# A nanobody against a ribonuclease P protein

Target, the ribonuclease P protein component from Chloroflexota: MDKEERLRRRSQFAEIREHGETWACDLVVLKAAPNGLGRNRYGFIAGKRLGKAVARNRVKRLLREVARSTPTKPGWDVVFIARNRAVAANYQQVASAVTRLLLRAQILADGSEAKRMSRA

Starting nanobody (VHH): EVQLLESGGGEVQPGGSLRLSCAASGFSSDDSISSWYRQAPGKQREWVSEIILIDLIFYAESVKGRFTISRDNAKNTLYLQMSSLRAEDTAVYYCAKIPLRLSGPNPRHWGQGTLVTVKP

Structure prediction before any mutation:
């Protein structure tokens, strides 16, 4: 993600808090809201209590990689918040968690959505 | 069932201080998102502050440096310490919590509100 596709901590988080819905599993919390744009914006949060900066940065990088490779419907602001168990999780565990949360939130793209997005 | 009871509102002079409390029941404080909102007369409800999970604390720009959100997990109670109060802080203040259930969606639950009046 570049800065333009990144949610900022202040005003953009406030809008998601106001209008967003929340889902959780043991690794990750998902907050999401429609944004009225033709694209998605992503935020990745790992609190200091997860551990040292290296561990937090690893978890955030893992979440970004999974989000990049997971097809989603356009027009969503999406925040992933790492929970403690995510520190020890591998790529497959995080990918399964993210996919499951996006499916429950009805943000996961189906086959026709994925085709249209890839052609654009 | 989640129940939220706010207290601590009242009248105060500009520059004064108040501490709001929100007693919660029906879920664990450690696995929640806990927030304060406020609604001034004739205005939309606005987000004020939030604790996500254990240690992720955020504030609206208009209250940063003047308000402090905190939590006492043993008492299952959320606090908002307000200082340097101004006339524009006059509002009904609402406690809100999202208990993070693995089966959800996780809806936000609201208290009934407590009135804060900052006299001119």

The site on the target combined strand residues, including Thr22 to Cys25, Val29, Ile45 and Ile81, with basic residues in helices and loops, including Arg10, Arg17, Arg49, Arg83 and Arg104. All structures and outcomes here were predicted, and none rests on a binding measurement. Numbering is sequential along each chain, not by an antibody scheme, and every mutation was in the binder.

## CDR2 and the neighbouring loops

Trial 1 introduced p.Leu53Trp + p.Leu56Trp in CDR2. Leu53 had grazed target Ile81, Ala82 and Arg83, while Leu56 rested against target Ile45 and Gly47. Predicted affinity decreased sharply, and no reliable pose emerged. An indole may have been too large beside the target backbone at Gly47, although neither mutation was tested alone.

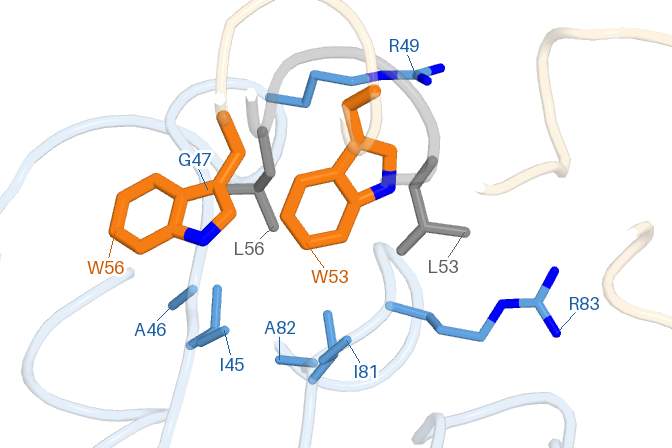
Mutations p.Leu53Trp + p.Leu56Trp near target Ile45, Gly47 and Ile81, with old side chains gray, new ones orange and target residues blue. Throughout, dashed lines are the polar contacts of just the one model drawn; the text goes by what most predictions agree on, which may be fewer bonds.

In trial 2, p.Asp30Ser + p.Arg101Thr changed a CDR1 residue with no lasting contact and a CDR3 residue that brushed target Ala24. The pair was predicted to be harmless but offered no gain, so the starting design stayed. Contacts were much as before, suggesting that neither charge mattered greatly.

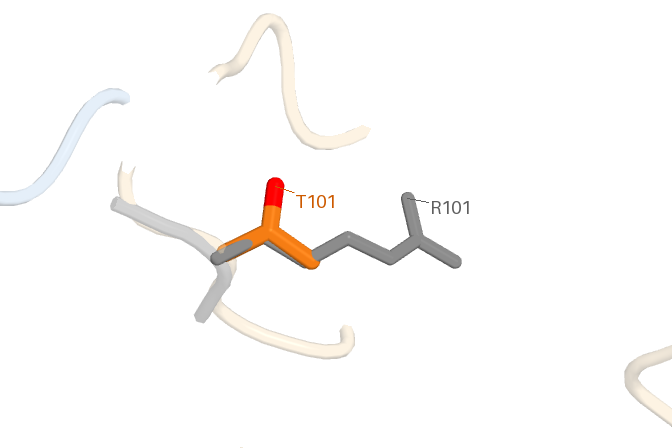
Mutation p.Arg101Thr, with no target residue near enough to be drawn.

Trial 3 combined p.Leu56Phe + p.Gly104Lys, replacing the leucine against target Ile45 and Gly47 and a CDR3 glycine that skimmed target Trp23 and Arg104. This was predicted to be very harmful. The binder could not be placed with confidence, perhaps because the ring fitted poorly or the loop needed glycine's flexibility.

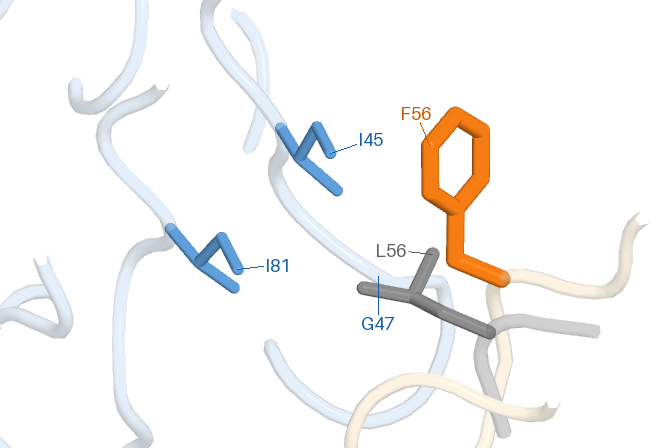
Mutation p.Leu56Phe beside target Ile45, Gly47 and Ile81.

Trial 4, p.Glu50Lys + p.Gly104Leu, altered the same glycine and the CDR2 glutamate that formed a salt bridge with target Arg17. A large decrease in predicted affinity followed, with no dependable pose. Lysine would face a like charge, a plausible penalty that could not be separated from the loss of glycine.

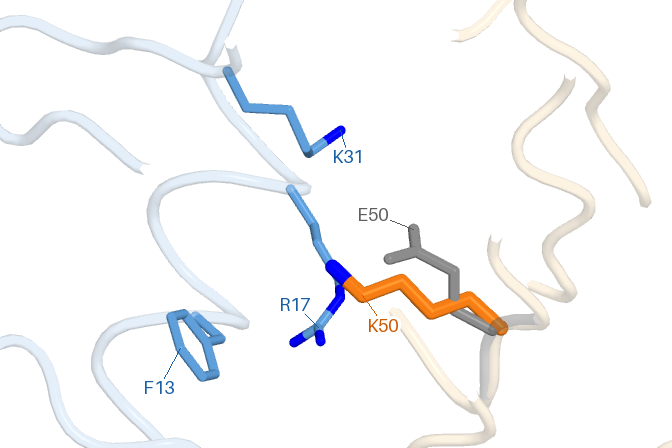
Mutation p.Glu50Lys, laid onto the earlier pose, near target Phe13, Arg17 and Lys31.

Binder Asp55 had hydrogen-bonded to the backbone of target Lys48 and Arg49, and binder Ile98 lay against target Thr22. Trial 5 changed both with p.Asp55Asn + p.Ile98Asn, and predicted affinity decreased. The pose was uncertain. A neutral amide may have held the backbone less well than a carboxylate, or substituted poorly for isoleucine's nonpolar surface.

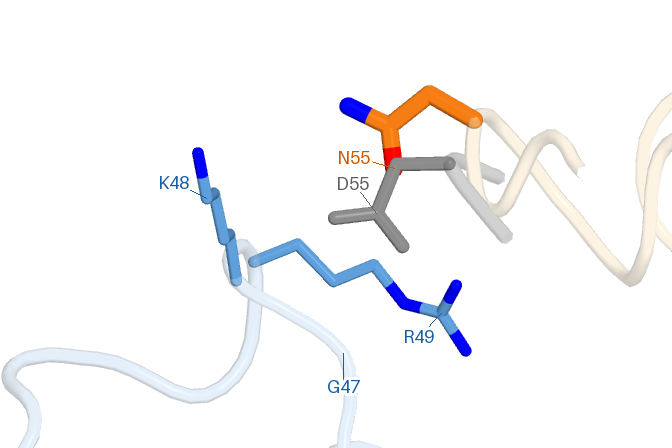
Mutation p.Asp55Asn beside target Gly47, Lys48 and Arg49.

Trial 6 made the single mutation p.Asp31Ile in CDR1, where the aspartate had paired with target Arg83. It was predicted to be harmful. Isoleucine only grazed the arginine, so the lost salt bridge was the likely cause.

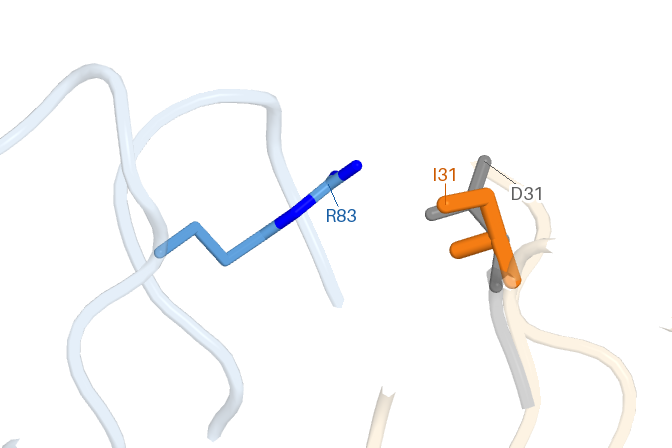
Mutation p.Asp31Ile beside target Arg83.

## The target's strands

Trial 7 brought p.Leu102Val + p.Asn106Thr to CDR3. Leu102 had touched target Cys25 and made a backbone hydrogen bond to target Arg104, while Asn106 bonded to target Thr22 through both backbone and side chain. Predicted affinity decreased steeply, leaving the starting design in place. No trustworthy pose remained; the β-branched residues may have distorted the loop.

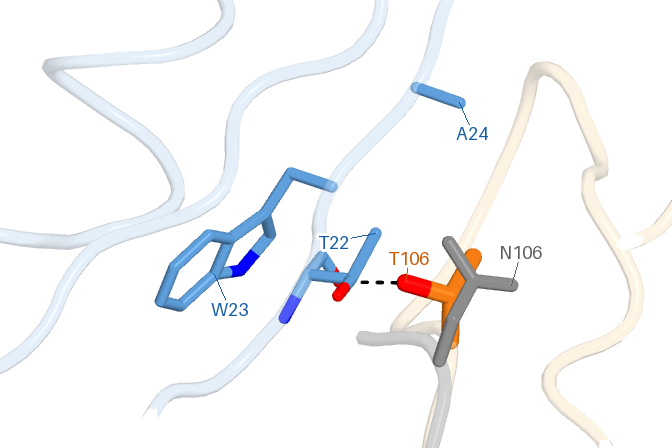
Mutation p.Asn106Thr alongside target Thr22, Trp23 and Ala24.

In trial 8, p.Leu53Trp + p.Ser103Gly replaced two lightly engaged residues, the leucine near target Ile81 to Arg83 and the serine near target Arg104. Predicted affinity increased greatly, and this became the best design so far. Binder Trp53 lay against target Val29, Arg49, Ile81 and Arg83, and binder Gly103 made a main-chain hydrogen bond with target Ala24. Binder Glu50 gained a salt bridge to target Lys31, while binder Ile52 left target Ile81, and binder Leu102 and Asn106 gave up some hydrogen bonding.

The indole probably filled space that leucine had left open, and glycine may have let CDR3 approach the strand, but their shares were unresolved. Since Trp53 was accommodated here, Trp56 became the likelier culprit in trial 1.

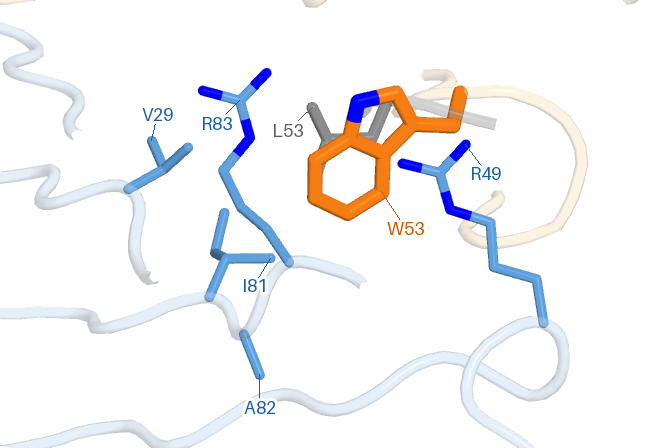
Mutation p.Leu53Trp among target Val29, Arg49, Ile81 and Arg83.

Trial 9 applied p.Ile98Leu to the isoleucine against target Thr22. The mutation was predicted to be very harmful. Leucine still reached Thr22, although binder Asn106 lost its packing there. So small a change in contacts did not explain the size of the effect.

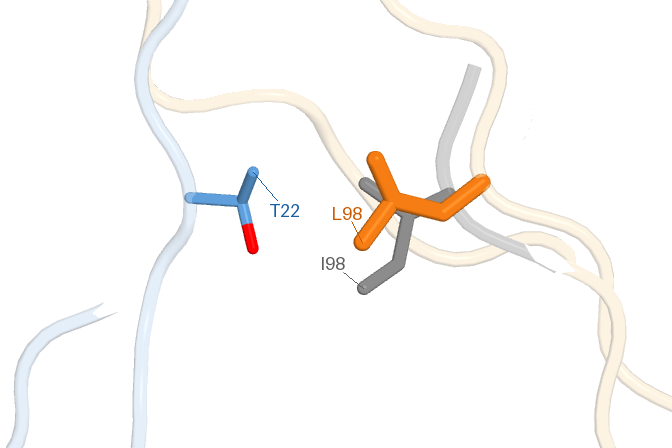
Mutation p.Ile98Leu beside target Thr22.

Trial 10, p.Leu100Ile + p.Arg101Gln, changed the leucine on target Val29 and the arginine that brushed target Ala24. Predicted affinity decreased markedly. Binder Gln101 remained peripheral, but Ile100 scarcely reached Val29, and CDR2 lost contacts with target Lys31, Lys48 and Arg49. Branching nearer the backbone may have unsettled the fit.

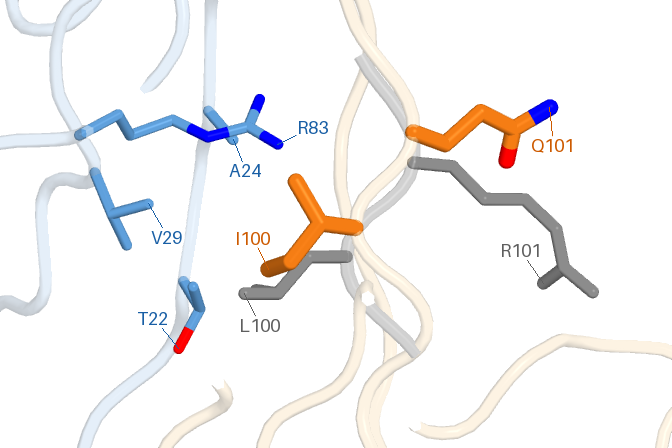
Mutations p.Leu100Ile + p.Arg101Gln near target Ala24, Val29 and Arg83.

In trial 11, p.Asn106Leu replaced the asparagine that still touched target Thr22 and paired with its backbone. The mutation was predicted to be helpful and was carried forward. Leucine kept both interactions and also reached target Trp23, while binder Pro105 settled against target Glu21 and binder Lys64 against target Arg10. A nonpolar side chain apparently covered this strand better, without disturbing the main-chain bond.

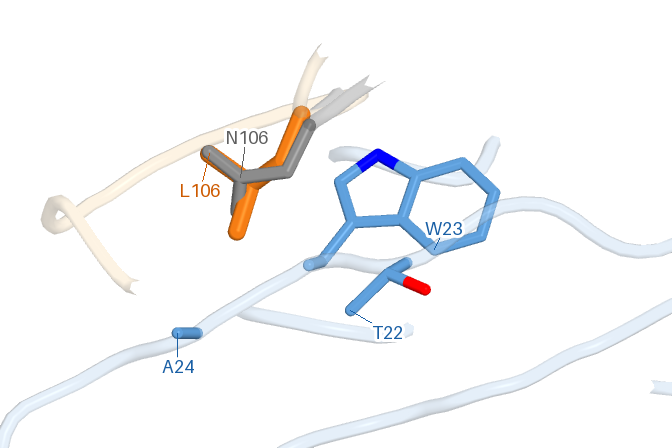
Mutation p.Asn106Leu alongside target Thr22, Trp23 and Ala24.

Trial 12 tested p.Leu56Ile + p.Gly104Lys, at the leucine against target Ile45 and Gly47 and the glycine now skimming target Thr22 and Trp23. Predicted affinity decreased greatly, and the pose became unreliable. Either position 56 needed leucine's particular shape, or the CDR3 loop tolerated lysine poorly, or perhaps both.

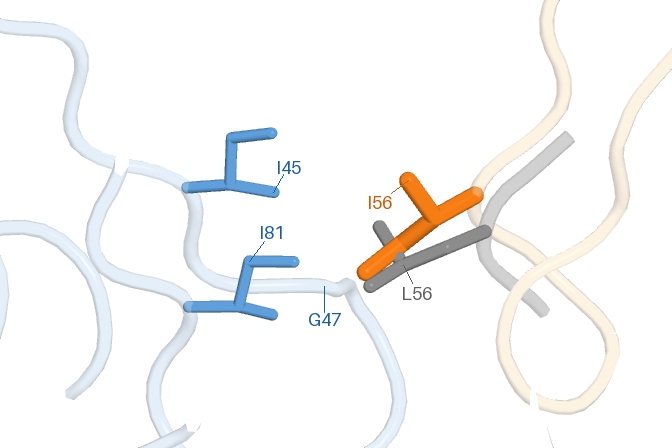
Mutation p.Leu56Ile beside target Ile45, Gly47 and Ile81.

Trial 13, p.Leu106Val, shortened the side chain covering target Thr22 and Trp23. It was predicted to be strongly harmful. Valine retained the main-chain bond but lost packing on both residues, and contacts with target Arg10, Glu18 and Glu21 lapsed elsewhere. Hydrophobicity alone seemed insufficient without leucine's reach.

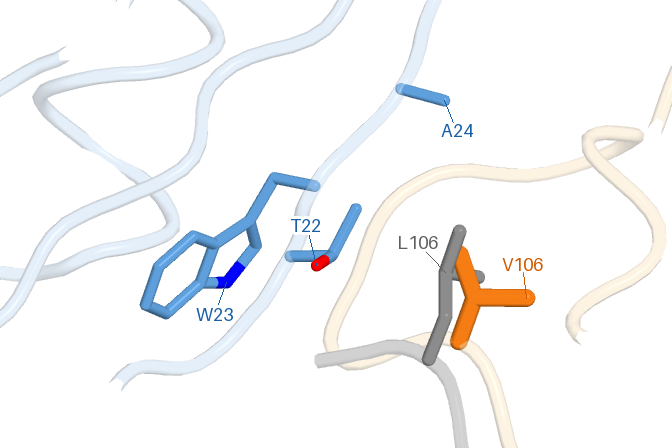
Mutation p.Leu106Val alongside target Thr22, Trp23 and Ala24.

## The basic residues around the strands

In trial 14, p.Phe58Tyr + p.Leu102Asp changed a CDR2 ring lying on target Arg17 and Ile45 and the leucine on target Cys25. Predicted affinity increased, and both mutations entered the best design so far. Binder Tyr58 kept only the Arg17 contact, whereas Asp102 stayed on Cys25 and added a salt bridge to target Arg104. Binder Leu100 gained a backbone hydrogen bond to target Arg83, and binder Lys64 lost its packing against target Arg10. The new charge pair was an appealing explanation, though it was not isolated.

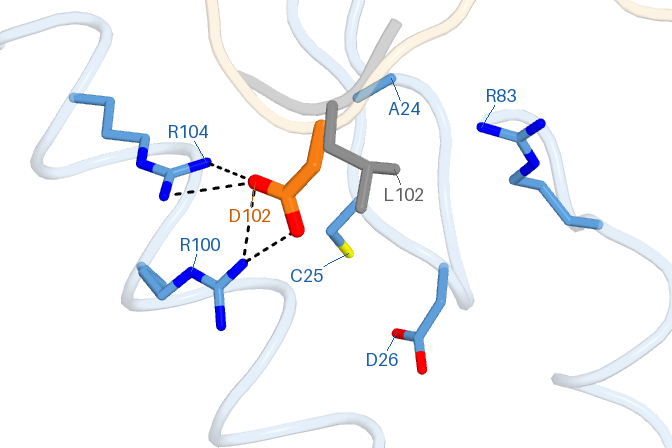
Mutation p.Leu102Asp near target Cys25, Arg83 and Arg104.

Trial 15, p.Glu50Leu + p.Arg108Asn, replaced the glutamate paired with target Arg17 and a CDR3 arginine that grazed the same residue. The decrease in predicted affinity was large. Binder Leu50 still lay against Arg17 but could form no salt bridge, Asn108 had no stable partner, and framework Trp47 lost its backbone hydrogen bond to target Glu18. Together with trial 4, this suggested a need for negative charge at position 50.

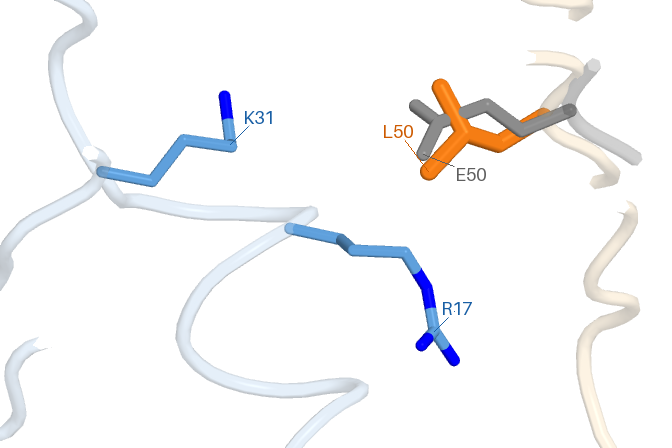
Mutation p.Glu50Leu beside target Arg17 and Lys31.

Trial 16 made p.Tyr58Phe + p.Leu100Ile, at the tyrosine on target Arg17 and the leucine engaging target Val29 and Arg83. The pair was predicted to be very harmful. Binder Phe58 added a contact with target Arg10, and Ile100 touched Val29 and Arg83 but lacked the backbone hydrogen bond. Contacts with target Glu18, Gly47 and Arg49 were lost elsewhere. As in trial 10, isoleucine may have shifted the neighbouring loops.

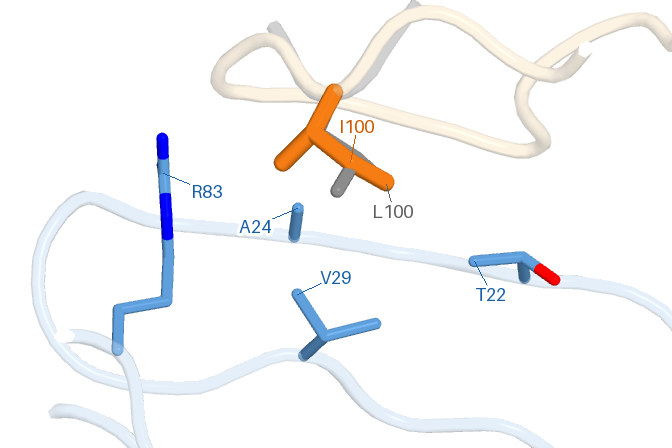
Mutation p.Leu100Ile near target Ala24, Val29 and Arg83.

In trial 17, p.Asp55Arg + p.Pro105Met changed the aspartate holding target Gly47 to Arg49 and the proline against target Glu21 and Trp23. Predicted affinity decreased sharply, with no convincing pose. Arginine was probably ill suited beside target Lys48 and Arg49, and methionine may have loosened CDR3.

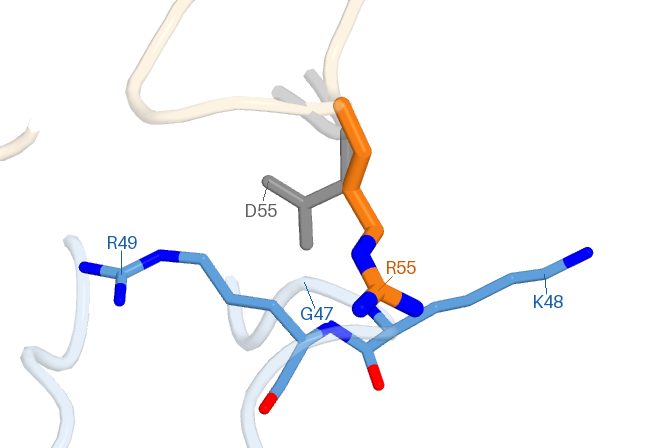
Mutation p.Asp55Arg, laid onto the earlier pose, near target Gly47, Lys48 and Arg49.

Trial 18, p.Asp102Val + p.Gly104Ile, replaced the aspartate paired with target Arg104 and the glycine near target Thr22 and Trp23. This was predicted to be highly harmful. Binder Val102 kept target Cys25 but lost the salt bridge, Ile104 made only glancing contacts, and interactions with target Glu18, Glu21 and Arg83 disappeared. Both lost charge and loop strain may have contributed.

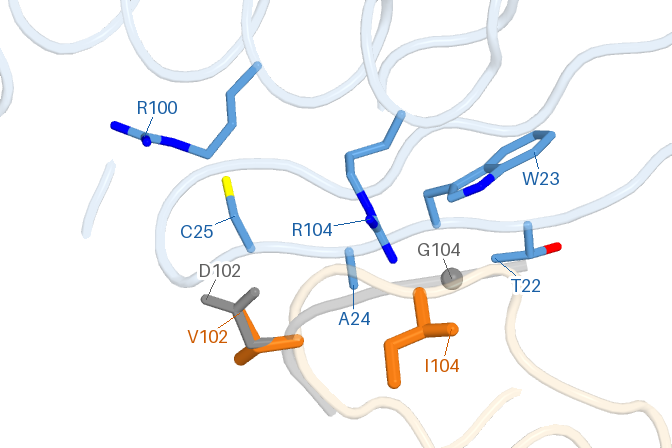
Mutations p.Asp102Val + p.Gly104Ile near target Trp23, Cys25 and Arg104.

Trial 19 introduced p.Leu100Tyr + p.Pro105Gly, at the leucine engaging target Val29 and Arg83 and the proline on target Glu21 and Trp23. Predicted affinity decreased steeply, and no secure pose was found. Tyrosine may have overfilled the space, while glycine would remove proline's rigidity and packing surface.

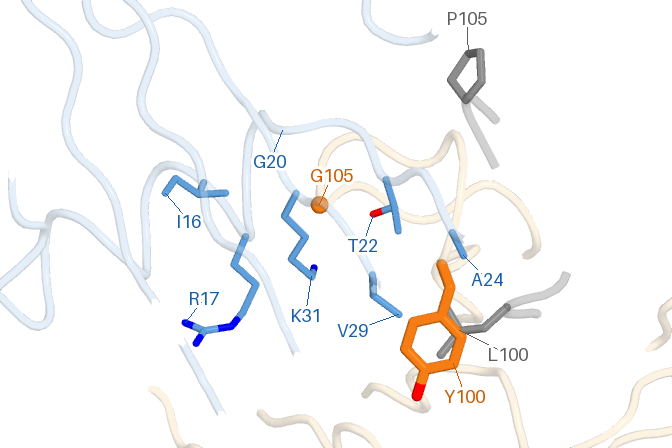
Mutations p.Leu100Tyr + p.Pro105Gly, laid onto the earlier pose, near target Thr22, Ala24 and Val29.

## The whole interface

The best design overall came from trial 14: EVQLLESGGGEVQPGGSLRLSCAASGFSSDDSISSWYRQAPGKQREWVSEIIWIDLIYYAESVKGRFTISRDNAKNTLYLQMSSLRAEDTAVYYCAKIPLRDGGPLPRHWGQGTLVTVKP

It carried p.Leu53Trp + p.Phe58Tyr + p.Leu102Asp + p.Ser103Gly + p.Asn106Leu. Its predicted affinity was far above that of the starting design, and its interface was modelled with confidence.

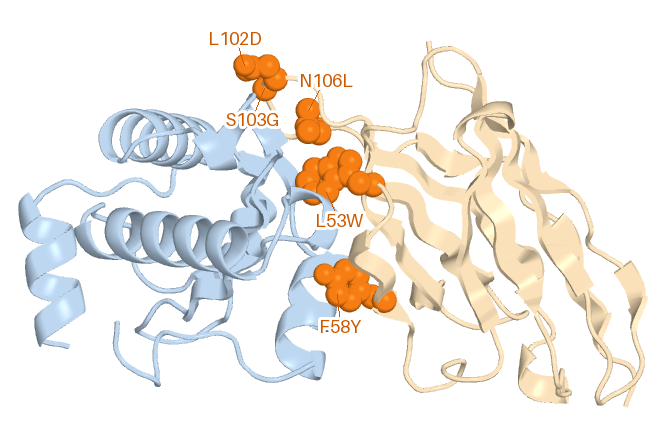
The final complex, with the target pale blue, the binder pale orange and side chains that differ from the start as orange spheres.

The predictions favored acidic binder residues facing the target's arginines: Asp31 with Arg83, Glu50 with Arg17, Asp102 with Arg104 and the untested Glu61 with Arg10. Binder Asp55 held the backbone of target Lys48 and Arg49. For packing, they favored binder Trp53 over target Val29 and Ile81, leucines at 56 and 100, isoleucine at 98, and an aromatic ring at 58 against target Arg17. Along the target strand from Glu21 to Ala24, the preferred CDR3 had glycines at 103 and 104, proline at 105 and leucine at 106, combining main-chain pairing with nonpolar cover.

The predictions argued against removing or reversing the contacting acids, enlarging positions 56 or 100, and replacing binder Gly104, although most of that evidence came from paired mutations. They also warned against treating aliphatic residues as interchangeable, since leucine at 98 and valine at 106 were each predicted to be very harmful alone.